Designing a nanobody against an Armatimonadota alpha/beta hydrolase

A tryptophan in a surface loop was the landmark of this site on an alpha/beta hydrolase family protein from Armatimonadota. The starting nanobody (VHH) surrounded it with residues from its framework and all three CDRs. Every structure and binding effect described here was inferred by computation, and none was observed experimentally.

Target sequence, possibly a single domain of the protein: MSNKSTLILHGWGGNKPEHWQEHLAATLTAAGQTVHYPKLPEPTAPNLELWIAGQEAAFAAAGDPDNLTVVCHSLGAITYLHVASRATAKLAERVLLVAPPYVVPGIPPWSAPATVDTFFPPPLNADAIAKAATVTHLVGGNDDDYATWEQMETYAKRLGIECTMLPGAGHISPYWGYGKWEWVENWCLGSAELPPVAKK

Starting nanobody: QVQLVETGGGLVQAGGSLRLSCAASGNISSIFLMGWFRQAPGKQRELVAAIYREGFTYYADSVKGRFTISRDNTKGSVYLQMNSLKPEDTAVYYCAASLNFRGKPSDTYWGRGTQVTVSS

Predicted starting complex, target first:
Amino acid sequence: MSNKSTLILHGWGGNKPEHWQEHLAATLTAAGQTVHYPKLPEPTAPNLELWIAGQEAAFAAAGDPDNLTVVCHSLGAITYLHVASRATAKLAERVLLVAPPYVVPGIPPWSAPATVDTFFPPPLNADAIAKAATVTHLVGGNDDDYATWEQMETYAKRLGIECTMLPGAGHISPYWGYGKWEWVENWCLGSAELPPVAKK
Amino acid sequence: QVQLVETGGGLVQAGGSLRLSCAASGNISSIFLMGWFRQAPGKQRELVAAIYREGFTYYADSVKGRFTISRDNTKGSVYLQMNSLKPEDTAVYYCAASLNFRGKPSDTYWGRGTQVTVSS
């Protein structure tokens, strides 16, 4: 039996303990799965090249792409698009892009995360995404503060991947009720299938 | 439409503390970003601290470690705890809120301001 593993890629600021990615890591570990959950550097003042390097190191440490599931949230999903565009070989079997934000570079900061401008626009390379993983899927809410659903659909179309809208899911974060997200845990365990289902 | 009302300003000795409060009314469920700006006489208005709906925070370098921002999304309130105050913190402090952020210019709603004076 192959060693299935999961790589969890957080967004800006890292995660508080109640985040669904924290619950996911705990559930998969308790089930005996290998979990990779790197802490990317300076999460409240992220640097693009350091975050790319951090994800690349995590993929290298995980190895065995045919048995790897990847779950990316927010800026972590945007960073994955950069990583995949640079990859020369397959990275994973399945990749879930959760709530990728949309930022127009050059907007001056009243907003605190001006450092995120360098992440945008992400490369939207359909061939690279297809080479990087057997399946890539995008999921988002229709009321996310960081991107409209239309913007996320545009990402999916440009990347040549399927997408799912979860009504009322917002940024798919604890504020929006995504402390525990049963579907993603079951999907990573192999007992649920795409498309994503909203939290209970 | 959002209206913002600041309270808590006043006169304090250097080294002291003040807590500013800002109450939002109107369409508070649509407020994404709240924060505090300050303006001393003859100077540009500057961002002091900001807090996102989800609790992420930002602080200007000049106030890090001394000021703490917090927020109650249900009440539409934002707070600024100001410790170890210095004379250079003297300014009018304005509460601000924004509804749209997605990397675009957005409307910012402003309070009328509250005076903070730090005596040496």
């Amino acid at each position: 039996m192959s060693n299935k593993s999961t790589l969890i890629l957080h967004g800006w600021g890292g995660n508080k303990p109640e985040h669904w990615q924290e619950h996911l890591a705990a559930t998969l570990t308790a089930a005996g799965q290998t979990v990779h959950y790197p802490k990317l550097p300076e999460p409240t003042a992220p640097n693009l090249e350091l975050w790319i390097a951090g994800q690349e190191a995590a993929f290298a440490a995980a190895g065995d792409p045919d048995n790897l599931t990847v779950v990316c949230h927010s800026l972590g999903a945007i960073t994955y698009l950069h990583v995949a565009s640079r990859a020369t070989a397959k990275l994973a079997e399945r990749v879930l892009l959760v709530a990728p934000p949309y930022v127009v570079p050059g907007i001056p900061p009243w907003s605190a995360p001006a450092t995120v401008d360098t992440f945008f626009p992400p490369p939207l390379n359909a061939d690279a995404i297809a080479k990087a993983a057997t399946v890539t899927h995008l999921v988002g809410g229709n009321d996310d503060d960081y991107a409209t659903w239309e913007q996320m659909e545009t990402y999916a179309k440009r990347l040549g991947i399927e997408c799912t809208m979860l009504p009322g899911a917002g940024h798919i974060s604890p504020y929006w009720g995504y402390g525990k997200w049963e579907w993603v845990e079951n999907w990573c365990l192999g007992s649920a299938e795409l498309p994503p289902v909203a939290k209970k | 439409q959002v209206q913002l009302v600041e309270t808590g300003g006043g006169l304090v000795q250097a080294g002291g503390s003040l807590r500013l409060s800002c109450a939002a009314s109107g369409n508070i469920s649509s407020i994404f970003l709240m924060g505090w700006f300050r303006q001393a006489p003859g100077k540009q208005r500057e961002l002091v601290a900001a807090i996102y709906r989800e609790g992420f925070t930002y602080y200007a370098d000049s106030v890090k470690g001394r000021f703490t921002i917090s927020r109650d999304n249900t009440k539409g309130s934002v707070y600024l705890q100001m410790n170890s105050l210095k004379p250079e913190d003297t300014a009018v402090y304005y509460c601000a809120a924004s509804l749209n952020f997605r990397g675009k210019p957005s409307d910012t709603y402003w309070g009328r301001g509250t005076q903070v004076t730090v005596s040496s």

Residues are numbered sequentially along each chain, with no antibody numbering scheme. The tryptophan, target W110, lay against binder L33, F37, L47, A50, A96, S98 and T108. Other binder residues reached target D145 and Y146 on a second loop, and S173 and Y175 on a third. Each trial was built on the current lead, the best design up to that point, and compared with it.

1. R102H, in CDR3, was predicted to be tolerated, with no real change in rank. The arginine had hydrogen-bonded to the backbone of target D144 and rested against D145 and T148, whereas the histidine only grazed target Y102. Binder Y52 gained a contact with target W12, which may have offset the loss. The starting design remained the current lead.

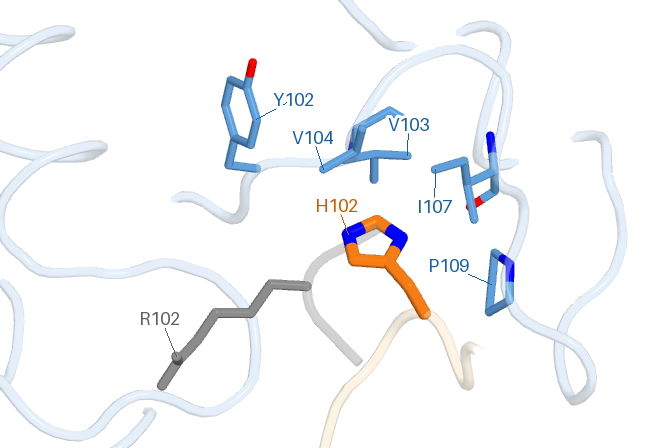
R102H near target Y102, V103, V104, I107 and P109, with the old side chain in gray, the new one in orange and target residues in blue. Here and below, any dashes link polar atoms that lie close in one sampled model; a bond that most other predictions lack is treated as absent in the text.

2. F32T+R53H underperformed in silico and was dropped. In the current lead, F32 of CDR1 lay against target D145 and Y146, while R53 of CDR2 formed a salt bridge with D145 and leaned on Y175. The variant could not be placed reliably on the target. Threonine offers less surface than phenylalanine, and histidine is shorter than arginine and mostly uncharged, so either substitution could have been responsible.

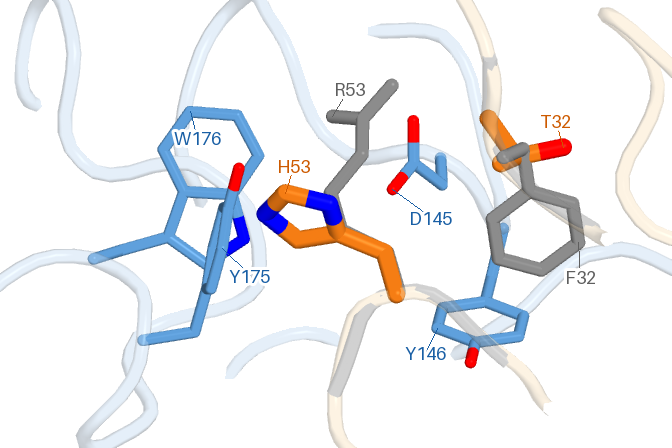
F32T+R53H laid onto the earlier pose, with target D145, Y146, Y175 and W176.

3. G35M, in CDR1, ranked worse and was not kept. The glycine had sat at the very edge of target W110, and with methionine there the model found no dependable binding arrangement. Glycine has no side chain, so it probably left room that the tryptophan needed.

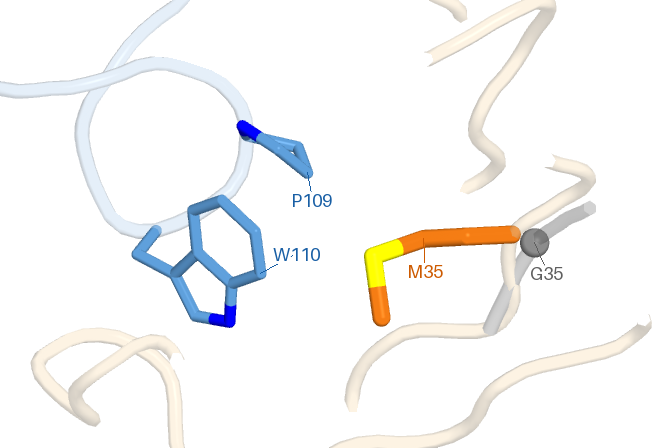
G35M beside target P109 and W110.

4. N100K, in CDR3, outperformed the starting design in silico and became the current lead. Neither asparagine nor lysine made a lasting contact with the target, so the contacts did not explain the gain. The added positive charge might have suited a site containing target D143, D144 and D145, but that is conjecture.

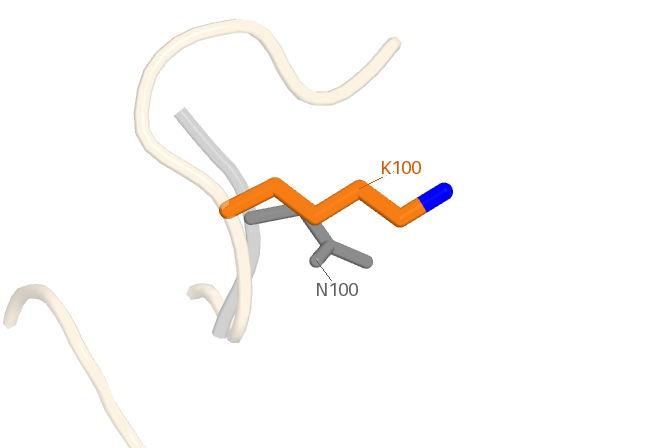
N100K, with no target residue close enough to be drawn.

5. E54D+Y58N, both in CDR2, was predicted to be damaging and was set aside. E54 had hydrogen-bonded to target S173 and W176 and lain against Y175. The shorter aspartate gave up these partners and hydrogen-bonded to target Y146 instead. At binder position 58, tyrosine had only brushed target P113, and asparagine made similarly faint contact with W110, A112 and P113. Letting go of the S173 loop was a plausible cost, though this pair alone could not establish it.

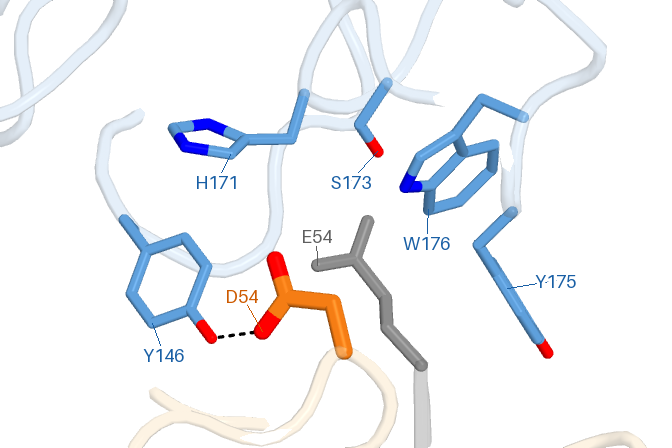
E54D among target Y146, H171, S173, Y175 and W176.

6. Y58N alone ranked level with the current lead and was not adopted. The tyrosine's light touch on target P113 disappeared, and the asparagine found no stable partner. Elsewhere, binder Y52 gained a hydrogen bond to the backbone of target A112 and binder F101 met target S111, while binder T108 lost its hydrogen bond to W110. This neutral result pointed to E54D as the liability in trial 5, at least in that background.

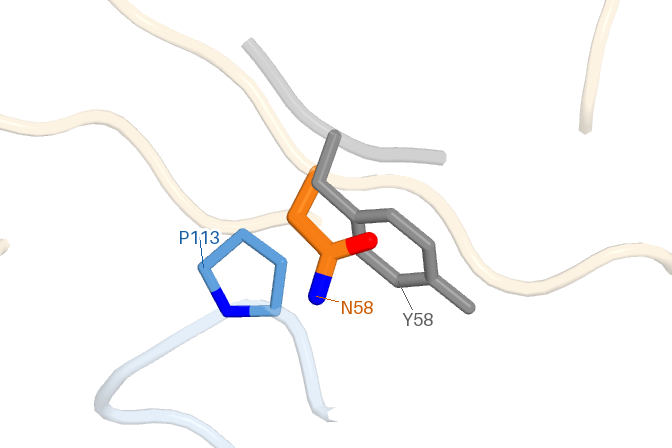
Y58N near target P113.

7. Y52L, in CDR2, ranked far worse and was discarded. The tyrosine had rested against target Y146, and the leucine variant yielded no trustworthy complex. Leucine keeps hydrophobic bulk but is branched and has no polar group, so its shape or its inability to hydrogen-bond may have suited this spot poorly.

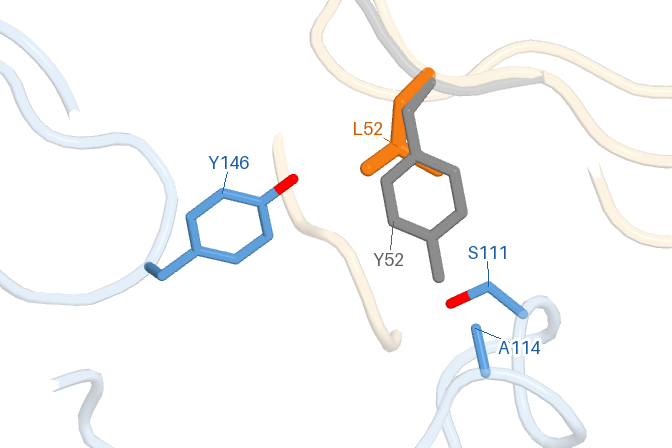
Y52L laid onto the earlier pose, with target S111, A114 and Y146.

8. Y52N+Y58N was predicted to be advantageous and became the current lead. N52 replaced the tyrosine's packing against target Y146 with a hydrogen bond to it. Where Y58 had hardly reached target P113, N58 hydrogen-bonded to the backbone of W110 and A112 and nestled along S111, A112 and P113. Binder R53 also reached target W176 and binder F56 reached G13, although binder T108 lost its bond to W110 and binder E54 came close to the like-charged D145. Since Y58N alone had been neutral, the gain needed Y52N, perhaps because a small polar side chain let CDR2 settle closer. Y52N was not tested by itself.

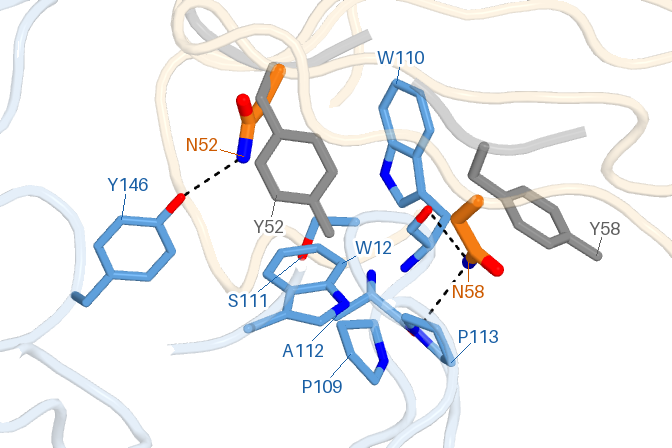
Y52N+Y58N with target W12, P109, W110, S111, A112, P113 and Y146.

9. S29F+R53S underperformed in silico and was not carried forward. In CDR1, S29 had skimmed target Y175, and phenylalanine found no steady partner. In CDR2, serine only grazed target D145 and Y175, giving up the arginine's salt bridge with D145 and its packing against Y175 and W176. Binder F101 also moved from target Y146 to V104 and I107. As in trial 2, removing R53 accompanied a decline, which suggested that its charge and reach mattered, but neither trial isolated it.

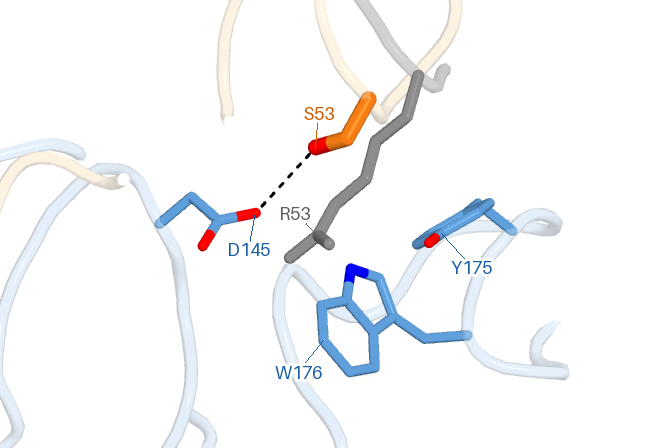
R53S facing target D145, Y175 and W176.

10. F56I, in CDR2, ranked better and gave a new current lead. Isoleucine lay against target W12 and G13 just as phenylalanine had, and binder R53 lost its contact with target W176. These contacts offered no clear reason for the improvement, although a compact hydrophobic side chain may have fitted that loop more comfortably.

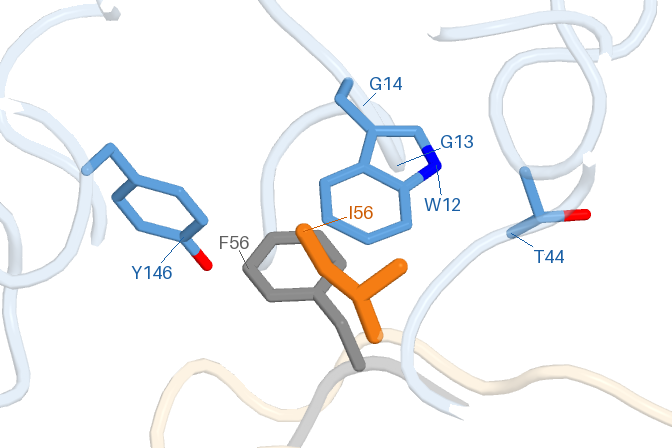
F56I beside target W12, G13, G14, T44 and Y146.

11. F32L, in CDR1, was predicted to be severely damaging and was dropped. Phenylalanine had covered both target D145 and Y146, but leucine kept only D145. Binder E54 also lost target H171 and binder F101 lost target V103, while binder N58 gained S111. In this setting, leucine apparently gave up the aromatic contact with Y146 without enough in return.

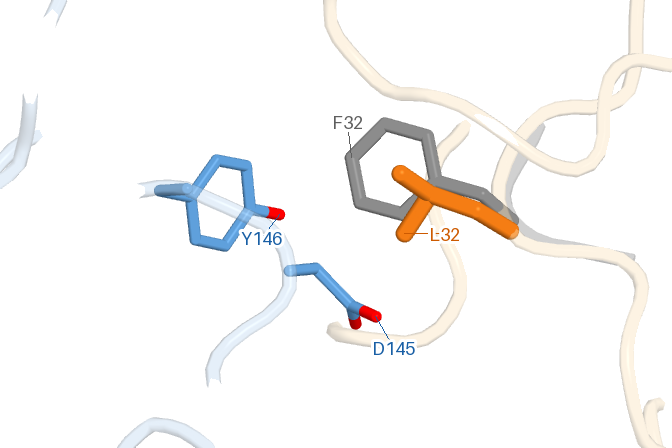
F32L with target D145 and Y146.

12. G35F, in CDR1, underperformed by a wide margin in silico and was not kept. Phenylalanine pressed directly against target W110, which glycine had scarcely reached. However, binder A50 and A96 both lost their contacts with W110, and binder E54 lost target H171. Together with G35M, this suggested that bulk at position 35 crowded the tryptophan's pocket, so that a new contact came at the expense of established ones.

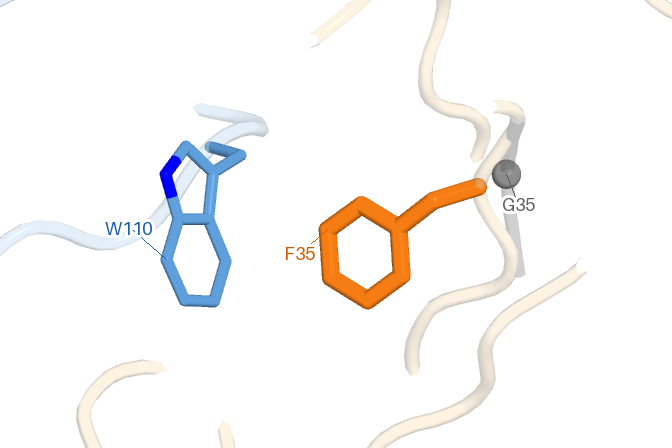
G35F against target W110, with the old binder laid onto the new pose.

13. F32P+E54D ranked worse, leaving the current lead unchanged. Like leucine, proline at binder position 32 touched target D145 but not Y146. E54 had lain against target Y146 and H171 and hydrogen-bonded to S173 and W176, while sitting near the negative D145. D54 avoided that like-charge approach, kept the bond to S173, and bonded to the backbone of Y175 and, through its own backbone, to target K16. In CDR3, however, binder F101 lost its hold on target V103 and S111 while gaining D145, and binder R102 lost a salt bridge with target D117. These losses may have outweighed the new bonds.

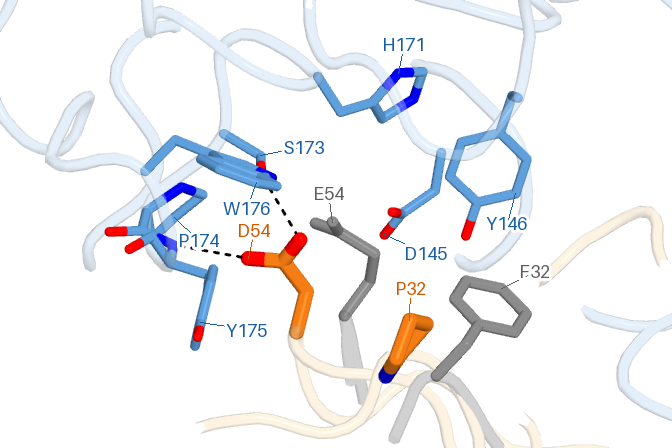
F32P+E54D with target D145, Y146, H171, S173, P174, Y175 and W176.

14. F32P+L33V+E54D outperformed the current lead in silico and replaced it. P32 again touched only target D145. D54 made the same hydrogen bonds as in trial 13 and also lay against Y175. In CDR1, V33 kept the leucine's contacts with target W110 and S111, but the pose shifted. Binder T108 regained its packing and hydrogen bond with W110, and binder R53 reached W176, while binder F101 left target S111 and binder R102 left P109. Only L33V separated this variant from trial 13, so it made the difference in this background, possibly because the smaller valine let the nanobody reseat around W110.

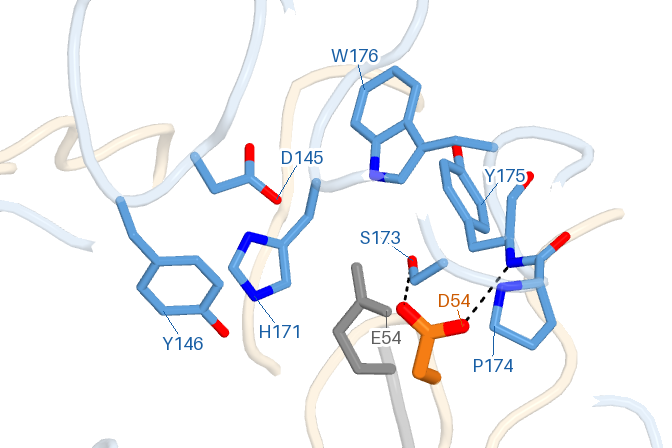
E54D with target D145, Y146, H171, S173, P174, Y175 and W176.

15. R102P+G103D+P105S, all in CDR3, was predicted to be tolerated, ranking about the same, and was not adopted. Binder R102 had hydrogen-bonded to the backbone of target D144 and D145 and touched T148, and binder G103 had brushed target Y102, V104 and Q151. Neither replacement held a contact, and position 105 had none before or after. Binder S98 gained target P108. As in trial 1, the arginine's interactions appeared dispensable.

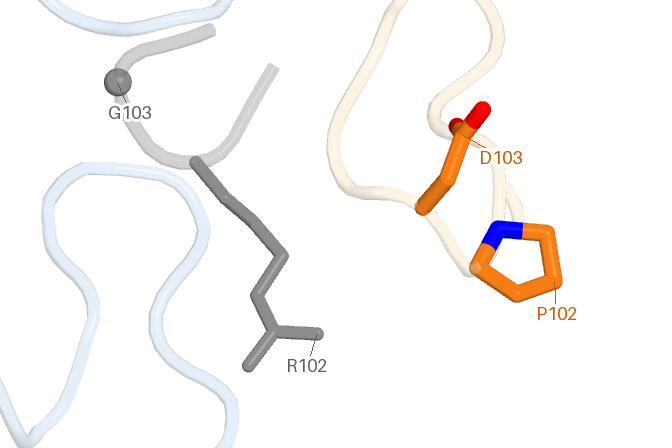
R102P+G103D, with the old binder laid onto the new pose and no target residue close enough to be drawn.

The best design overall came from trial 14 and carried F32P+L33V+Y52N+E54D+F56I+Y58N+N100K. It ranked far better than the starting nanobody, and its interface was predicted with confidence.

Final nanobody: QVQLVETGGGLVQAGGSLRLSCAASGNISSIPVMGWFRQAPGKQRELVAAINRDGITNYADSVKGRFTISRDNTKGSVYLQMNSLKPEDTAVYYCAASLKFRGKPSDTYWGRGTQVTVSS

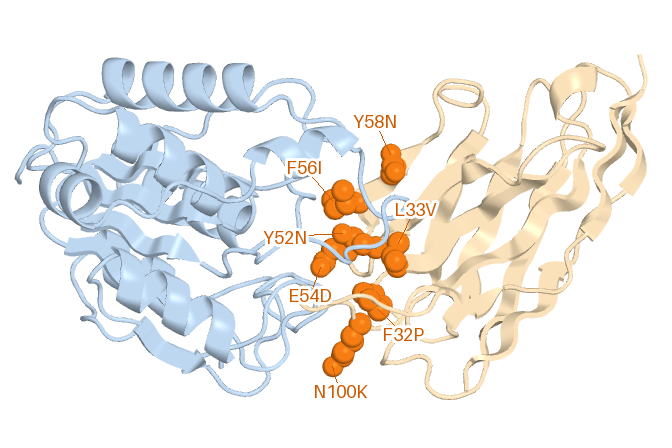
The whole final complex, with the target in pale blue, the binder in pale orange and side chains that differ from the start as orange spheres.

The predictions favored, above all, an uncrowded pocket for target W110. Binder V33, F37, L47, A50, A96 and S98 lined it, T108 supplied a hydrogen bond, and position 35 did best as glycine, with both bulky replacements ranking worse.

In CDR2, they favored paired asparagines, with N52 bonding to target Y146 and N58 to the backbone of W110, and they strongly disfavored leucine at 52. They preferred a compact hydrophobe at 56 against target W12 and G13. The long, positive R53, spanning target D145, Y175 and W176, appeared worth keeping, as did an acidic residue at 54 bonded to target S173.

Context mattered, since P32 and D54 were favored only alongside V33, and the other variants that replaced F32 all ranked worse. In CDR3, lysine at 100 was favored without an evident contact, while binder positions 102, 103 and 105 tolerated the changes tried, with no predicted benefit.